Interviewer: The target is an RNA polymerase sigma-70 factor from Streptosporangiaceae: MGQSERKQRFEEIYRAHYPALLGYVRRRTDSADDAADVLAEAFMTAWRRLEDVPPDEETRLWLYGVARRVLANHHRDTGRRGALALKLRAELASWSEAAVEQDPSAVRTAFGRLSPADRELLSLVGWEGLGASEIAKVVGRPPSVVRLRLHRARKRLAKELNSAELDLSVYGSRAVSLAKGES

The starting minibinder is: MSKEEEYLEELEEKLDRIMKRAEKIGDPEFVKFISKVVKPVYKAFKEFLEENPELSYSEALKRIIEIADEFSYIILAIAVKEEEKKKKKR

Co-folded model of the target and the binder:
């Protein structure tokens, strides 16, 4: 209602959802600068449409939907940047493009061979932690269509994996190494 | 709350979501595997933060997201393997 109340609510949404939305956008952009620009536009959309932002658990799904639409329309450099985009570019400056993968695992390799559409659905499950009904809200499709497409995406990933021999301990070791700062 | 506590809460939130995902898959051996990895990761990150008190939020979050990436690949692999087990039983 008032400007102070609007600002406070926006800041709460930003703090609560910045990590999740950054993770979502980062995985779908080619550079830290592109990620910063998309992320800023997604949050500026939330500011402009604050009255439309749903409460509670639905907030995150709505933000993913906005970010998805912003990504679909993103152009690398099409105009002036607002203060938030410049701030985020500065904050993400140390986020260089990913270094060459030194020892890619079978799962990572197989995932990379999938179509963009299959990767998006599996990413929403694997990274954003969404079920089919939640994905349906984000992508604007019926849940039955999402379930079918997820089933097919999983089958294609299985085909790429040669699931006879899979060493999951590699991921555990990498996660510990990253946590220690050894990478 | 301190800076270090804030960063640990961010990691803890991601790890909790991963554990809940593992539980929904419903394979007790998978849950046990993930649990064995989550504890060392949390301990290692806490020690890293104690050694790096000047770490920025952006750098902490980068590391948290990179850690989460590894668990996400595990989740995908196990879900695929569980789908294949069901097909072979037919």
């Amino acid at each position: 209602m008032g400007q102070s109340e609007r600002k406070q609510r926006f800041e709460e949404i930003y703090r609560a959802h910045y990590p999740a939305l950054l993770g979502y956008v980062r995985r779908r952009t080619d550079s830290a600068d592109d990620a910063a620009d998309v992320l800023a536009e997604a949050f500026m959309t939330a500011w402009r449409r604050l009255e439309d932002v749903p409460p509670d658990e639905e907030t995150r799904l709505w933000l993913y939907g906005v970010a998805r639409r912003v990504l679909a329309n993103h152009h690398r450099d099409t105009g002036r940047r607002g203060a938030l985009a410049l701030k985020l570019r500065a904050e993400l400056a140390s986020w260089s493009e990913a270094a060459v993968e030194q020892d890619p695992s079978a799962v990572r390799t197989a995932f990379g061979r999938l179509s963009p559409a299959d990767r998006e659905l599996l990413s929403l499950v694997g990274w954003e932690g969404l079920g089919a009904s939640e994905i349906a809200k984000v992508v604007g499709r019926p849940p039955s269509v999402v379930r079918l497409r997820l089933h097919r995406a999983r089958k294609r990933l299985a085909k790429e994996l040669n699931s006879a021999e899979l060493d999951l301990s590699v991921y555990g070791s990498r996660a510990v190494s990253l946590a220690k700062g050894e990478s | 709350m301190s800076k270090e506590e804030e960063y640990l809460e961010e990691l803890e939130e991601k790890l909790d979501r991963i554990m809940k995902r593992a539980e929904k898959i419903g394979d007790p051996e998978f849950v046990k595997f993930i649990s064995k990895v989550v504890k060392p990761v949390y301990k290692a990150f806490k020690e890293f933060l104690e050694e790096n008190p000047e770490l920025s939020y952006s750098e902490a979050l980068k590391r948290i997201i990179e850690i989460a990436d590894e668990f996400s690949y595990i989740i995908l692999a196990i879900a695929v393997k569980e789908e294949e087990k069901k097909k072979k039983k037919r």

How does it sit?

Designer: Every structure and outcome here is computed, not measured. On the binder's third helix, Y73 and L76 meet target F111 and W127, while E70 forms a salt bridge with target R108. Its second helix lies along target L168 to G181. Each variant mutates the best binder so far, the template.

Interviewer: Binder E59 grazes target S94, R63 hydrogen-bonds to target L178's backbone, and E70 holds that bridge. Good or bad for binding: E59→N + R63→W + E70→W?

Designer: Very bad in prediction, with no reliable pose. Two bulky rings replacing polar partners may be responsible.

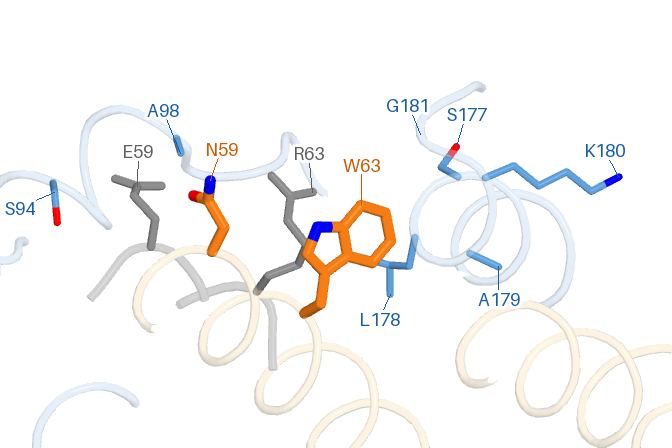
R63→W and E59→N near target S94 and L178, with old side chains gray, new ones orange and target residues blue. Here and below, any dashes link polar atoms that lie close in one sampled model; only those that persist from model to model count as bonds in the text.

Interviewer: Binder Y73 nestles among target V107, R108, F111, W127 and Y171. E59→V + E70→R + Y73→R: keep or toss?

Designer: Toss; predicted binding worsens greatly, and no convincing pose emerges. Both arginines probably repel target R108.

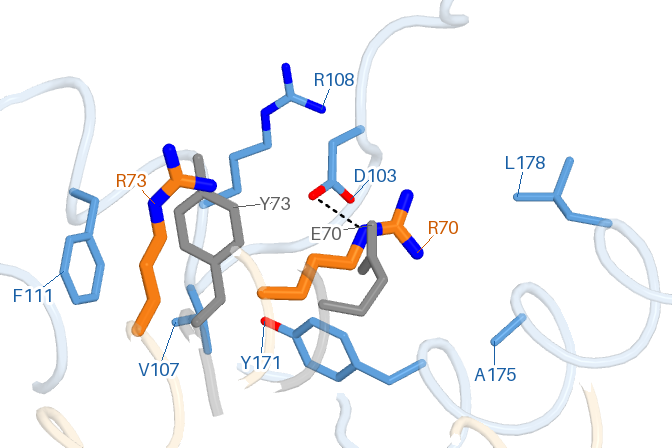
Y73→R and E70→R near target R108 and F111.

Interviewer: Binder E6 has no steady partner, and A44 touches target A179 and K180. Is E6→Q + A44→Q + E70→R favourable?

Designer: No, it is predicted to be unfavourable. Q44 keeps its contacts, but R70 only rests against target R174, suggesting the lost bridge matters.

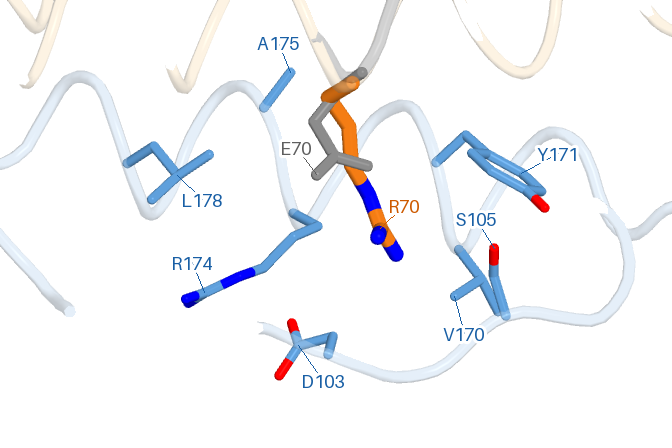
E70→R near target Y171 and R174.

Interviewer: Binder I67 touches target L178 and A179; E83 grazes target H151 and R154. True or false: I67→V + E70→F + E83→K changes binding very little.

Designer: False; modelled binding deteriorates sharply. V67 hardly reaches target L178, and K83 has no steady partner. F70 meets target Y171, A175 and L178, but that packing apparently cannot replace the charge pair.

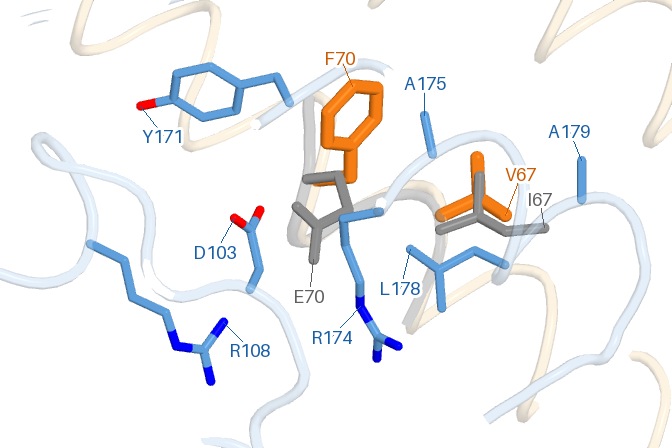
E70→F and I67→V near target R108 and L178.

Interviewer: Binder F45 rests on target A179, next to R63's partner L178. Is F45→I + R63→S + E83→D a poorer binder than the template?

Designer: Yes, far poorer in prediction. All three side chains shrink and may lose reach, but without a dependable pose the cause is unclear.

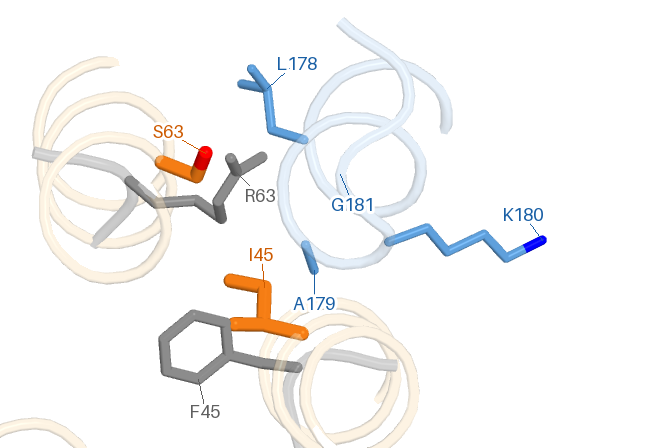
R63→S and F45→I, laid onto the template's pose, near target L178 and A179.

Interviewer: Binder E10 touches target P19, L61 covers target Y18, P19 and L22, and A77 meets target V107. Good or bad: E10→D + L61→G + A77→K?

Designer: Very bad for predicted binding, with no trustworthy placement. Glycine probably removes packing and loosens the helix, while lysine puts charge against a nonpolar surface.

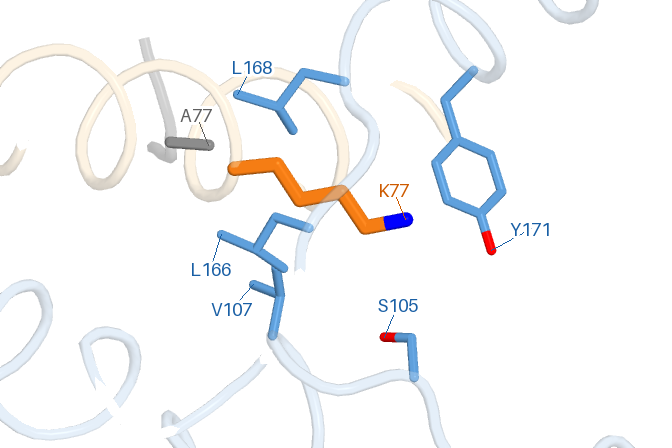
A77→K near target V107 and L168.

Interviewer: Binder E70 and Y73 both contact target R108; V80 touches target L157, A158 and L161. E70→Q + Y73→V + V80→I: keep or toss?

Designer: Toss; computed binding falls steeply, leaving the pose uncertain. Glutamine lacks the bridging charge, and valine probably cannot fill the ring's space.

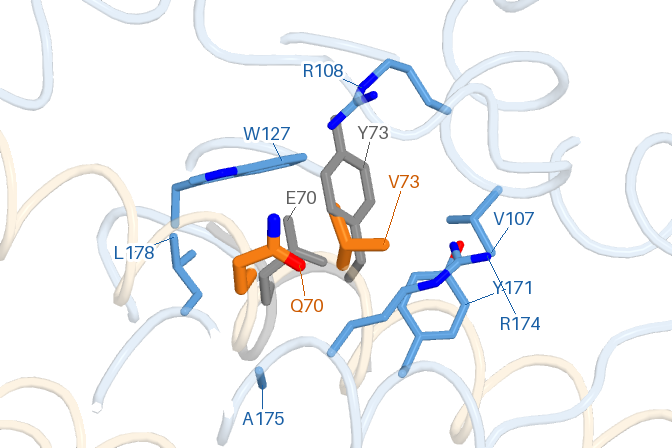
Y73→V and E70→Q near target R108 and W127.

Interviewer: Binder L61, R63 and E70 hold target L22, L178 and R108, respectively. Is L61→Y + R63→L + E70→K favourable?

Designer: No, the prediction is strongly unfavourable, with no settled pose. Lysine facing target R108 is one plausible cause.

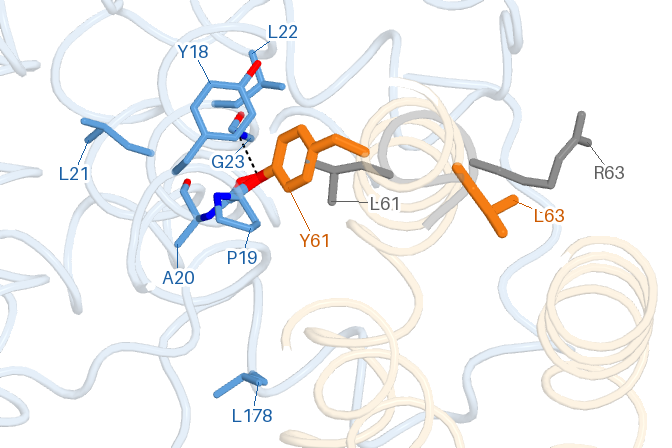
L61→Y and R63→L near target Y18, L22 and L178.

Interviewer: Binder K62 touches target W95, and I65 meets target L22, R26 and W95. True or false: K62→R + I65→K + Y73→F changes binding very little.

Designer: False; predicted binding deteriorates. R62 shifts to target V100, K65 has no steady contact, and F73 loses target Y171. Lost packing at either 65 or 73 could explain it.

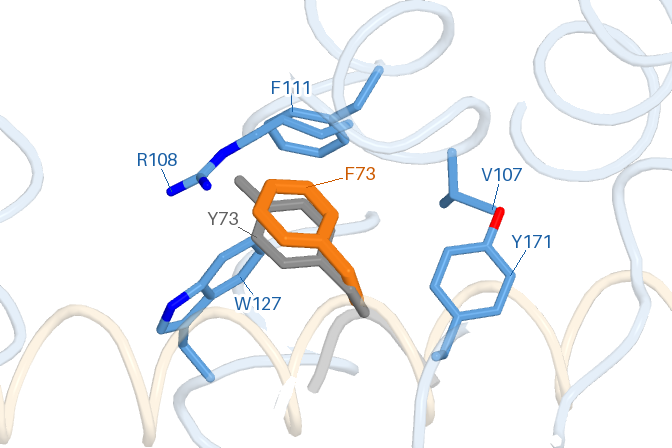
Y73→F near target F111, W127 and Y171.

Interviewer: Binder F48 covers target K180 and G181, S72 hydrogen-bonds to target G126's backbone, and I74 touches target Y171. Is F48→D + S72→F + I74→W a poorer binder?

Designer: Yes, it is expected to be much poorer. Both new rings add contacts, but the hydrogen bond at 72 goes, D48 scarcely reaches the target, and binder F33 loses its partners. The added bulk may displace the second helix.

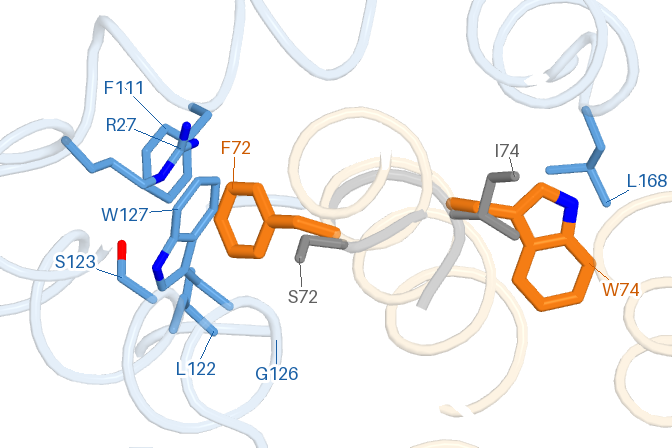
S72→F and I74→W near target G126, W127 and L168.

Interviewer: Binder I74, I78 and K81 touch target Y171, L168 and L166, respectively. Good or bad: I74→M + I78→V + K81→L?

Designer: Good; predicted binding improves, and this becomes the template. M74 spans target L168 and Y171, V78 only brushes target L168, and L81 meets target A158 and L161. Together they probably fit this nonpolar patch better.

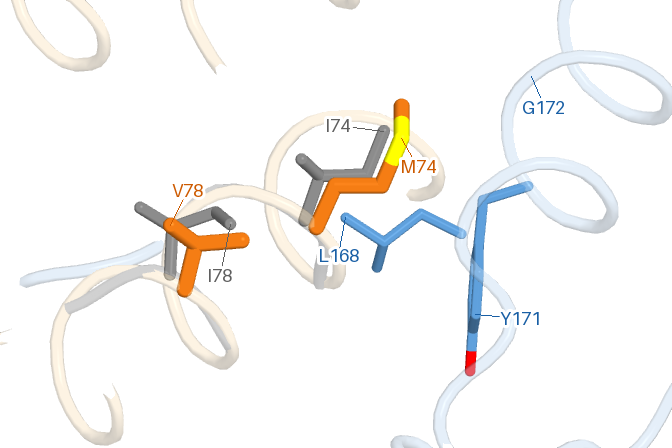
I74→M and I78→V near target L168 and Y171.

Interviewer: Binder F30 and F33 share target L168, and A44 sits against target A179 and K180. F30→W + F33→N + A44→L: keep or toss?

Designer: Toss; modelled binding worsens greatly. W30 retains its partner, but N33 disengages and L44 keeps only target K180, probably loosening the second helix's hold.

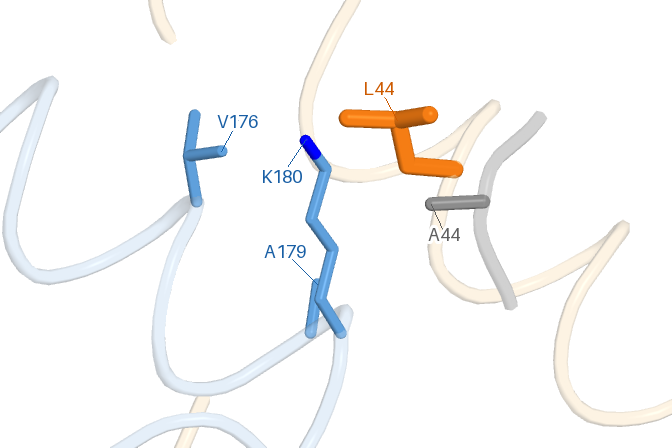
A44→L near target A179 and K180.

Interviewer: Binder R17 has no steady partner, while E83 now forms a salt bridge with target R154. Is R17→F + E70→D + E83→K favourable?

Designer: Neutral in prediction, so the template stays. D70 preserves the bridge to target R108. F17 reaches target G129 and binder D69 gains salt bridges, perhaps offsetting K83's like charge beside target R154.

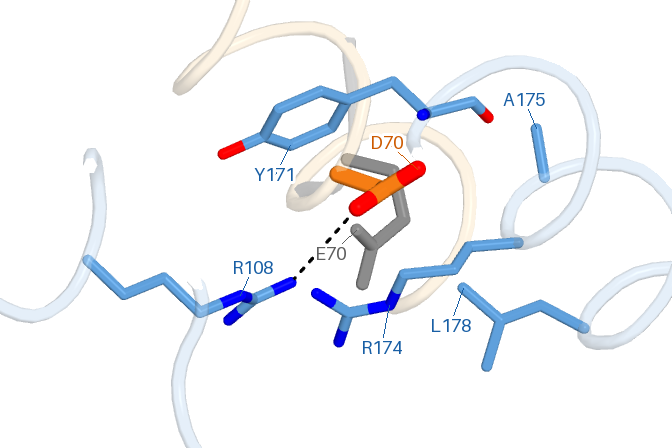
E70→D near target R108 and Y171.

Interviewer: Binder E70, M74 and A77 contact target R108, Y171 and V107, respectively. True or false: E70→Q + M74→L + A77→V changes binding very little.

Designer: False; computed binding drops sharply. L74 and V77 keep their partners, while Q70 touches target R174, A175 and L178 without the bridge, making that loss the likeliest cause.

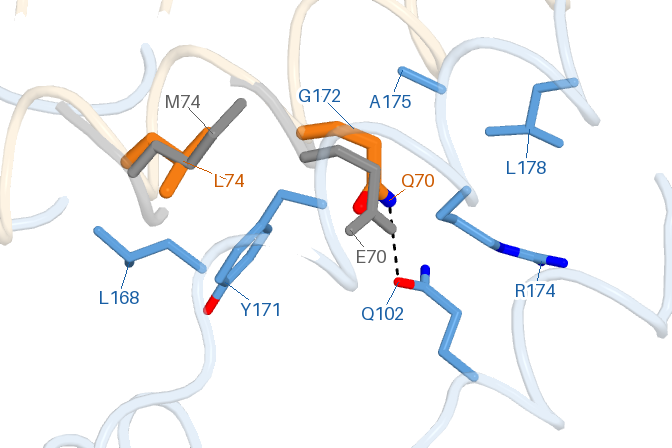
E70→Q and M74→L near target L168, Y171 and R174.

Interviewer: Binder S58 hydrogen-bonds to target E91's backbone and W95; E10 and F45 still touch target P19 and A179. Is E10→D + F45→S + S58→A a poorer binder?

Designer: Yes, poorer in prediction. A58 offers only a backbone hydrogen bond to target W95, D10 loses contact, and S45 merely grazes target A179. The shorter side chains probably lack reach.

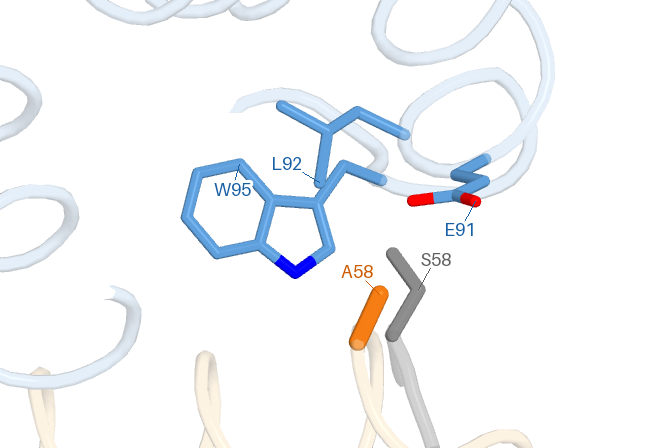
S58→A near target E91 and W95.

Interviewer: Binder F33 covers target L168 and S169, L61 covers target Y18, P19 and L22, and Y73 reaches target Y171. Good or bad: F33→R + L61→R + Y73→F?

Designer: Bad for modelled binding. R33 only skims target L168, R61 turns to target W95, and F73 again loses target Y171. Arginine probably suits neither nonpolar patch.

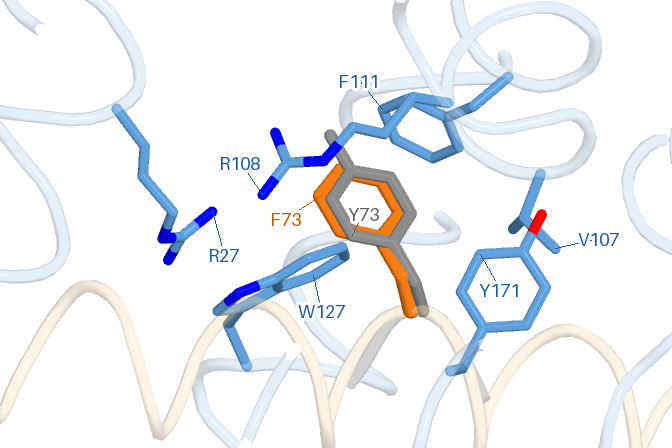
Y73→F near target R108, W127 and Y171.

Interviewer: Binder P40 grazes target V176, Y57 touches target Y18, and K87 hydrogen-bonds to target H151. P40→E + Y57→K + K87→E: keep or toss?

Designer: Keep; predicted binding improves, giving a new template. E40 rests on target V176, K57 loses contact, and E87 brushes target H151 and K155. The contacts alone don't explain the gain. Removing proline may steady the helix, and negative charge may suit target K155.

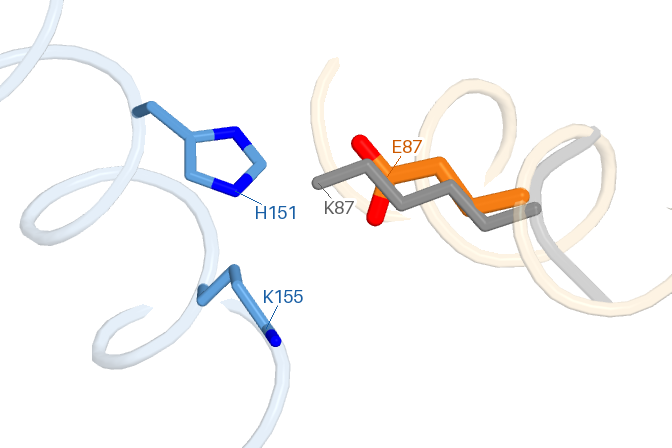
K87→E near target H151 and K155.

Interviewer: Binder F33 still covers target L168, while S58 and S72 hydrogen-bond to the backbones of target E91 and G126. Is F33→Y + S58→G + S72→N favourable?

Designer: Neutral in prediction, so the template stays. Y33 makes only light contact, G58 keeps a backbone hydrogen bond to target W95, and N72 rests on target W127. Why the lost hydrogen bonds cost so little is unclear.

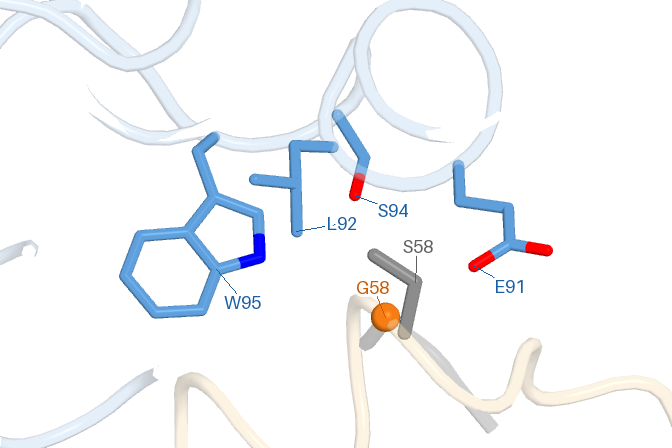
S58→G near target E91 and W95.

Interviewer: Which design is best overall?

Designer: The best predicted binder carries I74→M + I78→V + K81→L and P40→E + Y57→K + K87→E: MSKEEEYLEELEEKLDRIMKRAEKIGDPEFVKFISKVVKEVYKAFKEFLEENPELSKSEALKRIIEIADEFSYMILAVAVLEEEKKEKKR

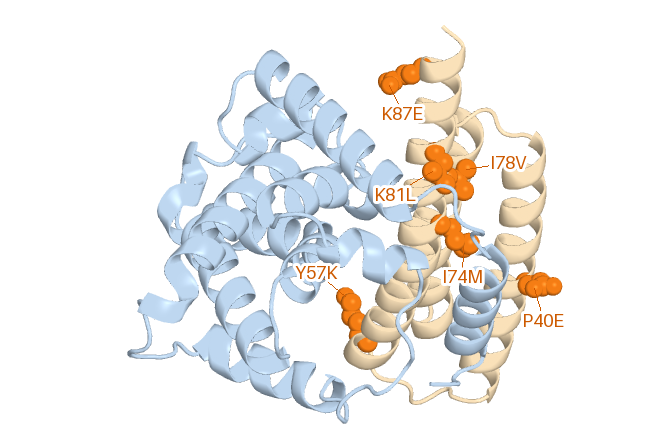
The final complex, target pale blue and binder pale orange, with side chains changed from the start as orange spheres.

Interviewer: What does this target want from a binder?

Designer: Mutations come in groups, so individual roles are inferred. The predictions favour an acidic side chain at binder position 70, facing target R108; every variant without one fares worse. They favour tyrosine at 73, which shares target F111 and W127 with binder L76, and nonpolar packing at 61, 65, 74 and 81. On the second helix, they favour aromatic rings at 33, 45 and 48. Glutamates at 40 and 87 may help. They disfavour positive charge against the nonpolar patches, bulky rings at 72 and 74 together, and small polar replacements for the second helix's rings.